A phenylalanine on a β-strand is the landmark of this site, offering a binder both an aromatic ring to lean on and a backbone to pair with. It belongs to a nucleotidyl transferase AbiEii/AbiGii toxin family protein from the Terrabacteria group, possibly just one domain of it. Every structure and binding outcome here comes from computation, with nothing measured.

Target sequence: MFVNSDFSDLLRLFNANQVKYLVIGGYALIQYAEPRYTTDLDLWINADASNAQAVYRALREFGAPLADLTAADFAQEGYFYQMGVPPVRVDILMDIPGAIFAEAWPRRMEVDFDGLLAPFIARQDLIAAKRAAGRPQDLL

Starting minibinder, 89 residues: QKKKDKELLFVEIYRPDGKKSRVIAYLYVKTPGKPLKPRVKIIIDFDGPPNRKELDELSDKYYELAKKENEKIPDDEDEPKIITININR

Computed backbone of the complex, before any changes:
Amino acid sequence: MFVNSDFSDLLRLFNANQVKYLVIGGYALIQYAEPRYTTDLDLWINADASNAQAVYRALREFGAPLADLTAADFAQEGYFYQMGVPPVRVDILMDIPGAIFAEAWPRRMEVDFDGLLAPFIARQDLIAAKRAAGRPQDLL
Amino acid sequence: QKKKDKELLFVEIYRPDGKKSRVIAYLYVKTPGKPLKPRVKIIIDFDGPPNRKELDELSDKYYELAKKENEKIPDDEDEPKIITININR
């Protein structure tokens, strides 16, 4: 899988900071053999206070612009944070429709992502989230 | 090529607020050896929540707007230009 090196650098920092996250969206669809072109990295995080601190710390180490944000912003369901310039972006989502992070996390698949292991949403959870979104492409 | 790619960074934060939805977008300039400098701040208010397709289309549009406005701002300006947009649907 050929990926942007900035994506690998971010995920290495997430892993180093013990962030609980799941790769979703286009990269998860490709993992399950759905043909798809993607230039975005979509990450679903566990939006609790301790994980929000780890996300914030990893983003600071990455050099992401955090302006007026605090770690608490990464604990707010319904929020998202997007960074990058078109067409290459990273999306960080605090929730997704019809899914609960604590239930999806134990089913995660560890996948080789440009030479590092990254946790991916399980196929069944990806399908369920797509159905709950009401439009097949809203999360993907 | 990578040096030019690092010159601009566009960040968007989506905050739902029950009756309204807001995206706050920032355009930053990164100069080697200097802190990130915010140049343009765009505040976009929606009547109701946007879907993903709407967000993607708006992101492209407002990134281009932010780039254009950045070109008009003197390089030594310390405060970001603030633009407020209301979207009725």

That landmark is the target's Phe80. In the starting model, binder strand 1 runs alongside it, with Phe10, Glu12 and Tyr14 making backbone hydrogen bonds to target Gly84, Gln82 and Phe80. Binder Leu9, Val11, Tyr28 and Leu36 gather around target Pro65, while the binder's first helix reaches target Arg89 and Asp91. Each mutant is built on the incumbent, meaning the best design so far, and compared with it.

The first mutant combines Ile13 to Gln, Asp60 to Ser and Tyr63 to Glu, and computes as negative for binding. On strand 1, Gln13 still rests against target Leu69. In the helix, Ser60 gives up the salt bridge to target Arg89, and binder Ser59 loses its hydrogen bond to that arginine. Glu63 takes over the bridge but abandons the tyrosine's packing on target Val85 and Pro86. Trading away nonpolar contact just to relocate a charge pair may be the cost, though the three mutations cannot be separated.

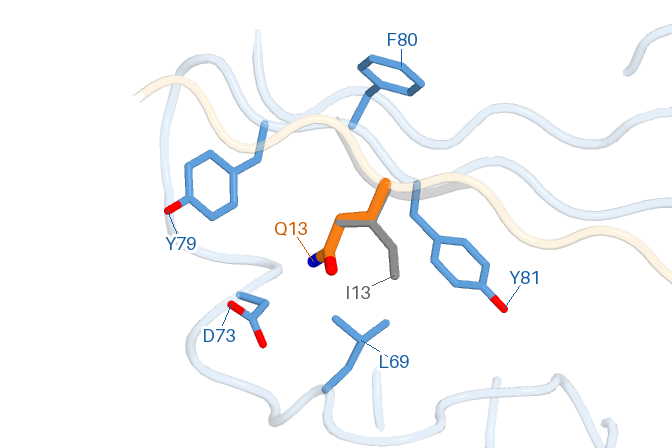
Ile13 to Gln near target Leu69, Tyr79 and Tyr81, with the old side chain gray, the new one orange and target residues blue. Dashes in these pictures mark polar contacts in a single prediction; the discussion ignores those that don't recur across predictions.

Glu12 to His against the incumbent is a predicted tie. This strand 1 position loses its backbone hydrogen bond to target Gln82, and the histidine only grazes Phe80 and Tyr81. Binder Leu9 also slips off target Gly84. Those losses do not show in the outcome, and the starting design stays.

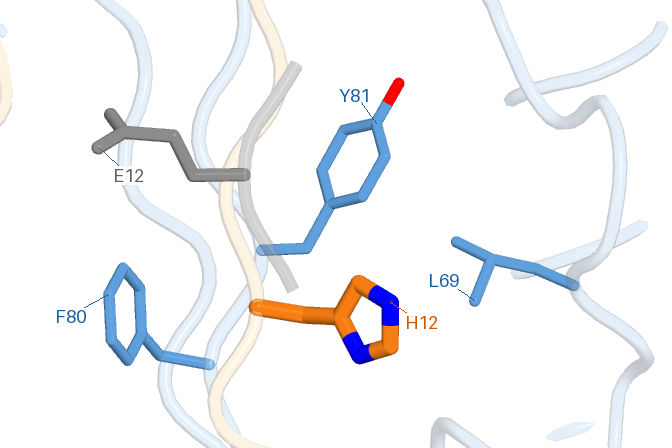
Glu12 to His near target Phe80 and Tyr81, with the old binder superimposed on the new pose.

The Glu12 to Leu mutant is expected to gain a great deal of affinity, and becomes the incumbent. Leucine keeps the backbone bond to target Gln82 and adds packing on Phe80. Binder Arg52 now also lies against that ring and gains a salt bridge to target Asp42. The likely lesson is that the surface beside Phe80 suits an aliphatic side chain, which covers the ring as neither glutamate nor histidine does.

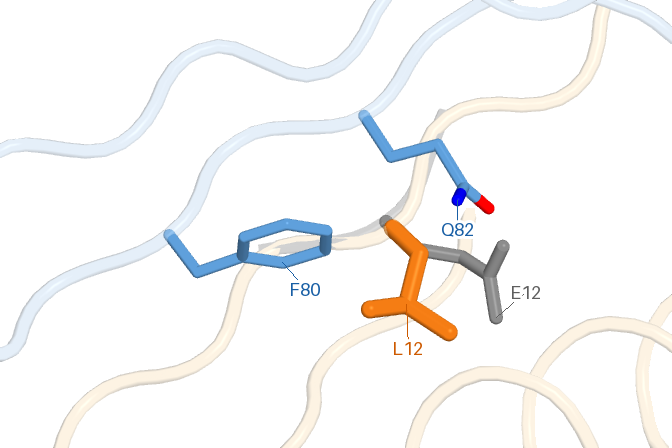
Glu12 to Leu beside target Phe80 and Gln82.

Asp17 to Glu, Thr31 to Ser and Gly48 to Arg together come out negative for predicted binding. Position 17 is on strand 1 and the others are in loops, and none holds a steady target contact before or after. Binder Val11 loses its packing on target Met83, but the contacts offer no convincing explanation. The Leu12 design remains the incumbent.

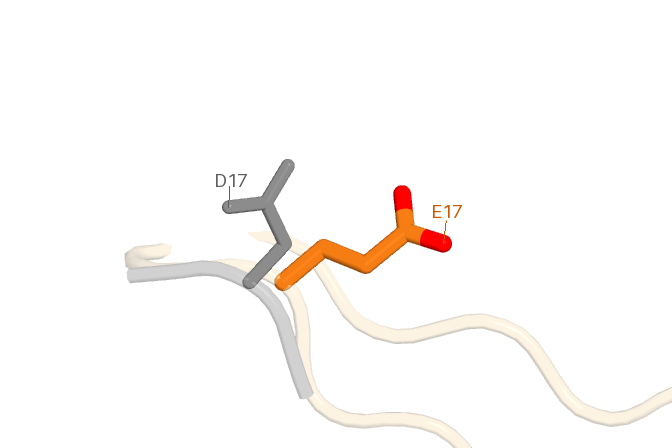
Asp17 to Glu, with no target residue close enough to draw.

With Phe10 to Tyr, Arg15 to Glu and Leu36 to Pro, the modelled binding advantage goes to the incumbent by a wide margin. Tyr10 preserves the backbone bond to target Gly84. Glu15 still lies on target Tyr79 but loses the salt bridge to Asp73, and loop residue Pro36 leaves target Pro65. Binder Leu9, Val11 and Arg52 each shed packing, although binder Asp56 finds target Arg89. Putting an acid where a base paired with an aspartate is a plausible culprit, but it is not tested alone.

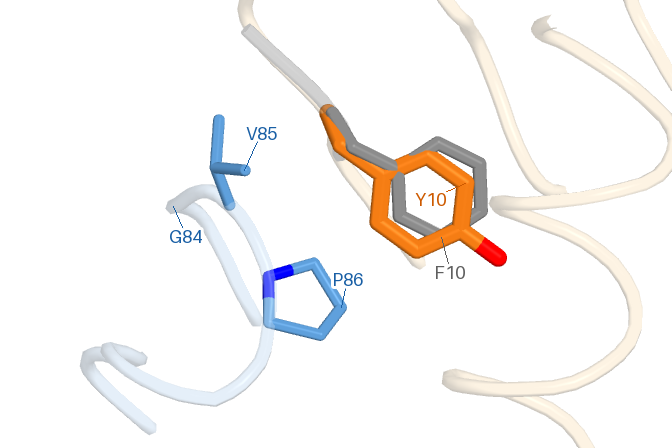
Phe10 to Tyr beside target Gly84, Val85 and Pro86.

The Lys2 to Ser mutant should keep the incumbent's predicted affinity. Neither side chain at this N-terminal loop position engages the target steadily. Elsewhere, binder Leu9 picks up target Met83 and binder Tyr26 drops a hydrogen bond to target Asp68. The mutation is not kept.

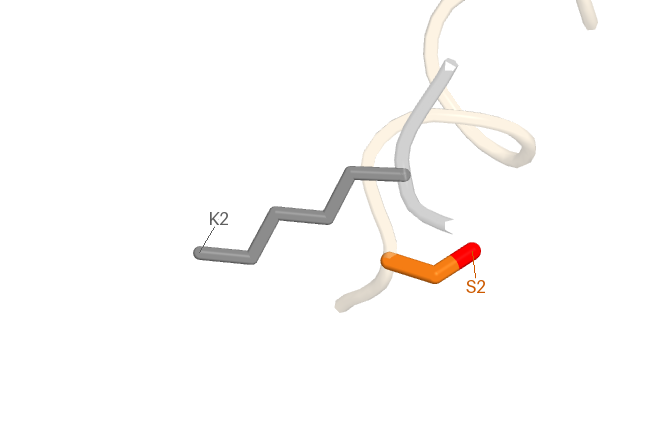
Lys2 to Ser, with no target residue near enough to appear.

Leu8 to Phe, Leu36 to Ile and Leu55 to Gln compute as a net negative for binding. On strand 1, Phe8 reaches target Pro65, where the leucine only brushed Val85, while Ile36 withdraws from Pro65. In the helix, Gln55 stays on target Phe80 and adds a hydrogen bond involving the backbone at Gln82. However, binder Leu12 loses Phe80, Leu9 and Val11 lose some packing, and Arg52 comes close to the like-charged target Arg89, which also pairs with binder Asp56. A polar residue at 55 may disturb the nonpolar cluster on the ring, though any of the three could be responsible.

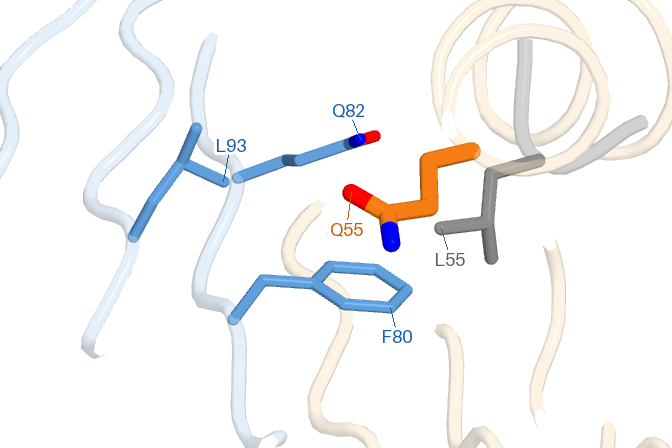
Leu55 to Gln among target Phe80, Gln82 and Leu93.

For Lys37 to Arg, Asp47 to Asn and Pro50 to Leu, the predicted binding advantage goes strongly to the mutant, which becomes the incumbent with all three added to Leu12. Position 37 is on strand 3 and the others are in a loop, and none contacts the target steadily in either design. The gains appear at target Asp68: binder Arg15 hydrogen bonds to its backbone, Tyr26 packs against it, and Lys41 forms a salt bridge. The mutations may act indirectly, by adjusting the binder's shape or making it more positive, and no single one can take the credit.

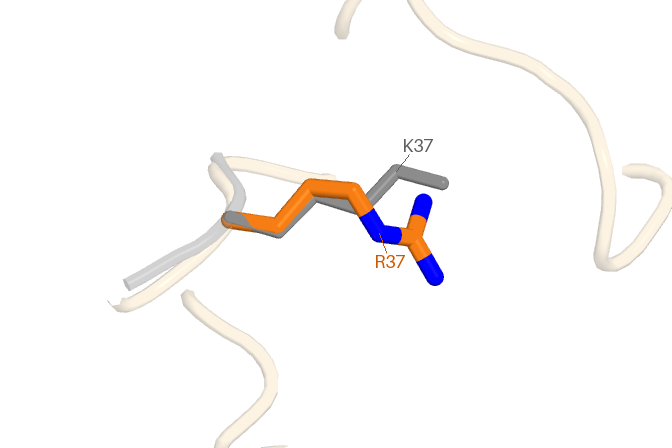
Lys37 to Arg, with no target residue within drawing distance.

The Leu8 to Pro mutant is expected to match this new incumbent in affinity. Like leucine, proline only skims the target near Val85. Binder Glu7 and Phe10 gain packing on target Val85 and Pro86 respectively, while binder Leu36 leaves target Pro65 and Tyr63 leaves Val85. It looks like an even exchange, and Leu8 stays.

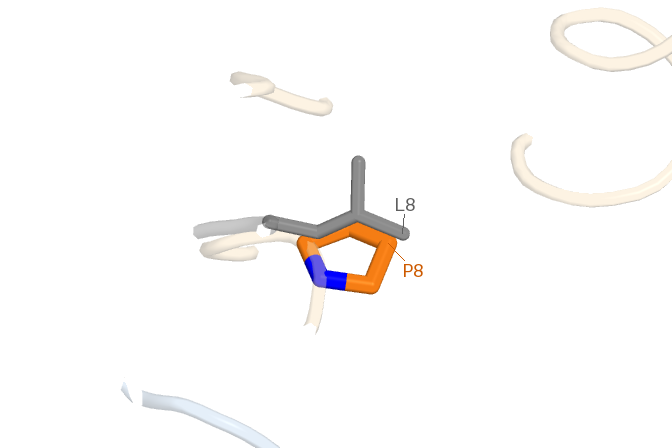
Leu8 to Pro, shown with no target residue close enough to include.

Leu12 to Ser, Tyr28 to Ile and Leu36 to Trp give a negative computed result for binding. Ser12 retains the backbone bond to target Gln82 but no longer covers Phe80. Ile28, on strand 2, and Trp36 both lose target Pro65, as do binder Leu9 and Val11. New contacts from binder Ile13 to target Tyr81 and from binder Asp56 to target Gln82 apparently do not compensate. The result fits the value of leucine at 12, but uncovering Pro65 could matter as much.

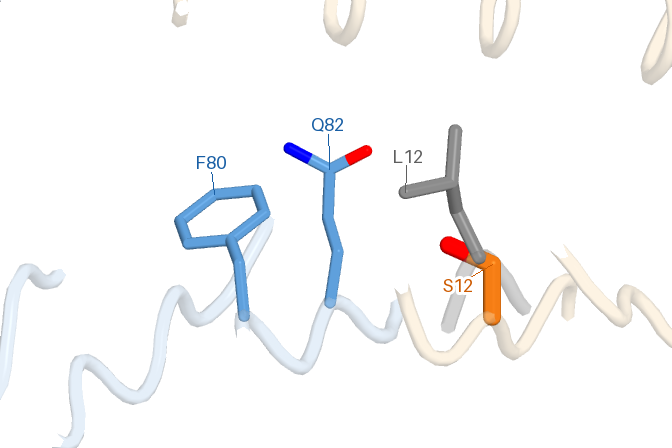
Leu12 to Ser beside target Phe80 and Gln82.

Leu9 to Phe ties with the incumbent in modelled binding. The larger strand 1 side chain keeps target Pro65 and Gly84 and extends to Met83, just as binder Val11 lets go of Met83. One neighbour seems to replace the other on the same patch, so Leu9 is retained.

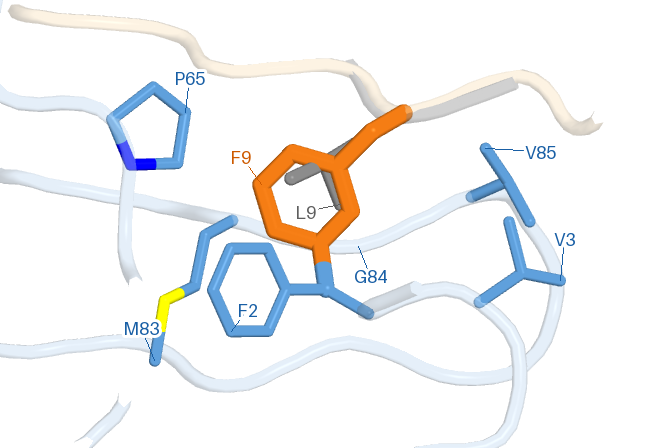
Leu9 to Phe near target Pro65, Met83, Gly84 and Val85.

The Val11 to Ala mutant is predicted to hold the incumbent's affinity. Alanine still meets target Pro65 and Tyr81 but falls short of Met83. Binder Leu9 loses its packing and Arg15 its bond to the target Asp68 backbone, while binder Ile13, Tyr26 and Tyr28 gain contacts with target Tyr81, Leu69 and Ala67 respectively. The surrounding residues appear able to adjust to a smaller side chain, and Val11 stays.

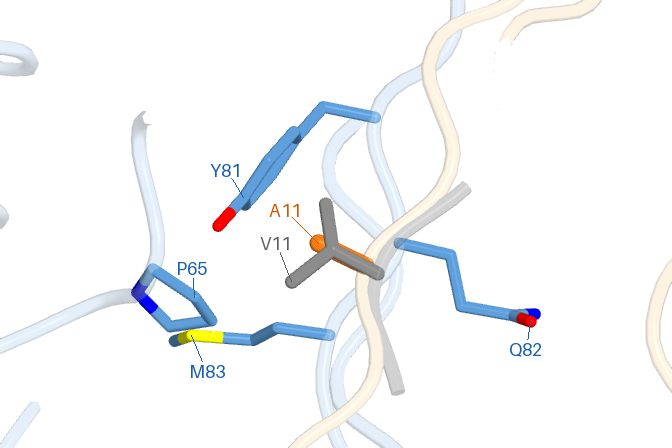
Val11 to Ala near target Pro65, Tyr81 and Met83.

Leu36 to Gln computes as flat for binding and is not adopted. Glutamine makes only glancing contact with target Gly63 and Pro65, and binder Val11 also comes off Pro65. This single mutation suggests that the leucine's packing is dispensable, so its loss alone is a weak explanation for the earlier mutants carrying Pro, Ile or Trp here.

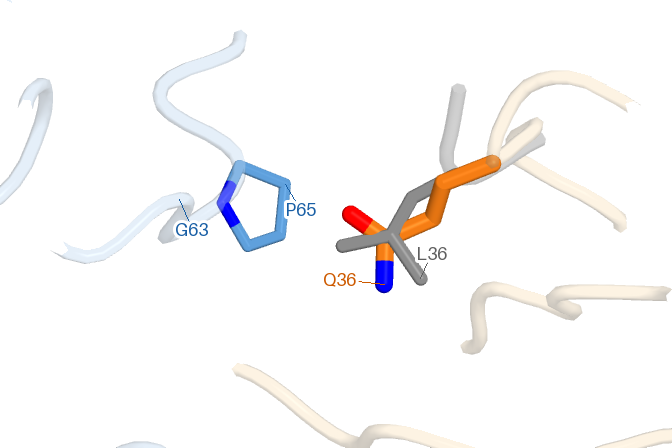
Leu36 to Gln near target Gly63 and Pro65.

Phe10 to Met, Arg15 to Lys and Arg52 to Phe together draw level with the incumbent in predicted binding. Met10 keeps the backbone bond to target Gly84. Lys15 stays on target Tyr79 but loses the links to Asp68 and Asp73. In the helix, Phe52 gives up salt bridges to target Asp42 and Asp91 and instead packs on Leu93, Pro97 and Leu140 as well as Phe80. New nonpolar contact may offset the lost polar ones, or those may count for less than they appear to. None of the three is carried forward.

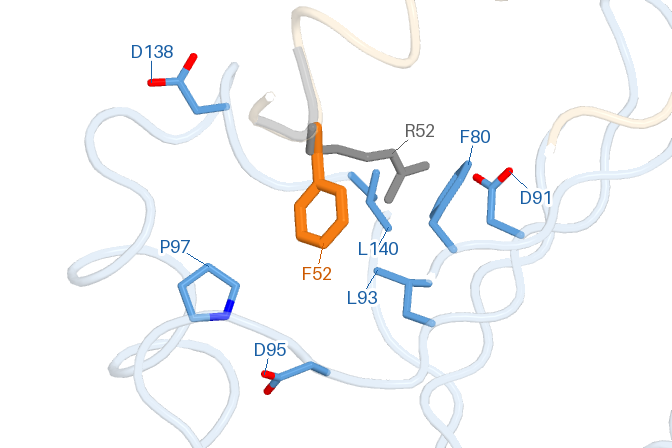
Arg52 to Phe among target Phe80, Asp91, Leu93, Pro97 and Leu140.

The mutant with Lys53 to Glu, Asp60 to Asn and Tyr63 to Arg is expected to lose affinity. All three sit in the first helix. Glu53, where lysine had no steady contact, pairs with target Arg135 but also approaches the like-charged Asp138. Asn60 loses target Arg89, and Arg63 keeps Val85 but not Pro86. Binder Asp56 bridges to Arg89 instead, with binder Arg52 close to the same positive charge. As in the first mutant, replacing Asp60 and Tyr63 together accompanies a predicted decline, without showing which matters.

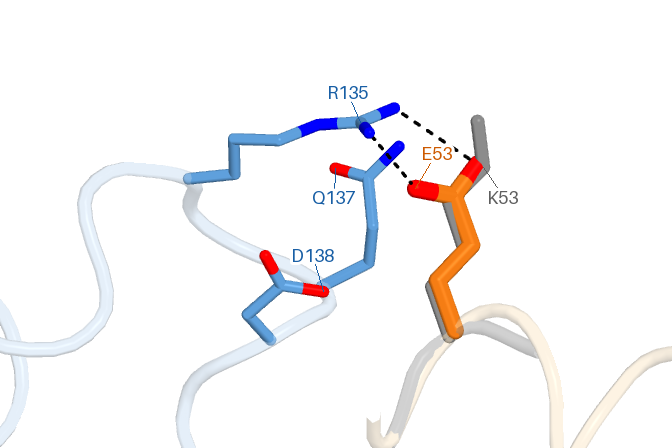
Lys53 to Glu near target Arg135, Gln137 and Asp138.

Asp5 to Lys is computed to be neutral for binding. This loop position has no steady target contact with either charge. Binder Leu9 loses target Gly84, and binder Arg15 and Tyr26 each lose a contact with target Asp68. Added positive charge is evidently not enough in itself, and the incumbent stands.

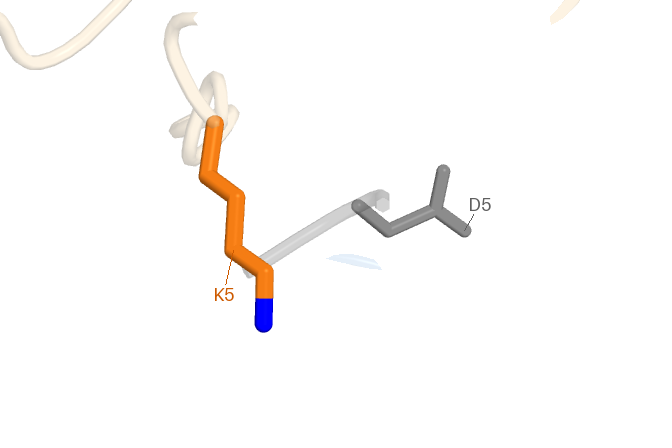
Asp5 to Lys, with the old binder superimposed on the new pose and no target residue close enough to draw.

The best design overall carries Glu12 to Leu, Lys37 to Arg, Asp47 to Asn and Pro50 to Leu. It is predicted to bind far better than the start, with a confidently modelled interface.

Its sequence: QKKKDKELLFVLIYRPDGKKSRVIAYLYVKTPGKPLRPRVKIIIDFNGPLNRKELDELSDKYYELAKKENEKIPDDEDEPKIITININR

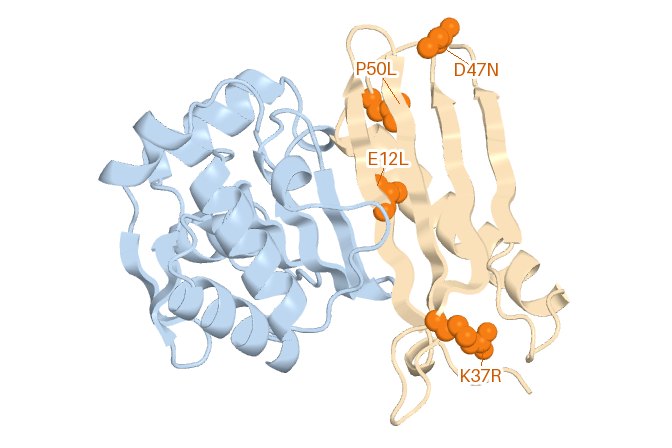
The whole final complex, with the target pale blue, the binder pale orange and side chains that differ from the start as orange spheres.

For this target, the predictions favor a binder strand that pairs through positions 10, 12 and 14 with the backbone of target Gly84, Gln82 and Phe80. The clearest side-chain preference is leucine at 12, covering Phe80 alongside binder Tyr14 and Leu55. Around target Pro65, they favor keeping the nonpolar cover from binder positions 9, 11 and 28, with some freedom of size at 9 and 11 and room for a polar residue at 36.

The favored design also faces target Asp68 and Asp73 with basic residues at 41 and 15, pairs binder Asp60 with target Arg89, and lays binder Tyr63 over target Val85 and Pro86. Position 52 seems to accept either an arginine for the target's aspartates or a phenylalanine for the nonpolar patch beside them. Arg37, Asn47 and Leu50 are best kept as a set. On the weaker evidence of combined mutations, the predictions argue against an acid at 15, polar replacements at 12 or 55, stripping the cover from Pro65, and replacing Asp60 and Tyr63 together.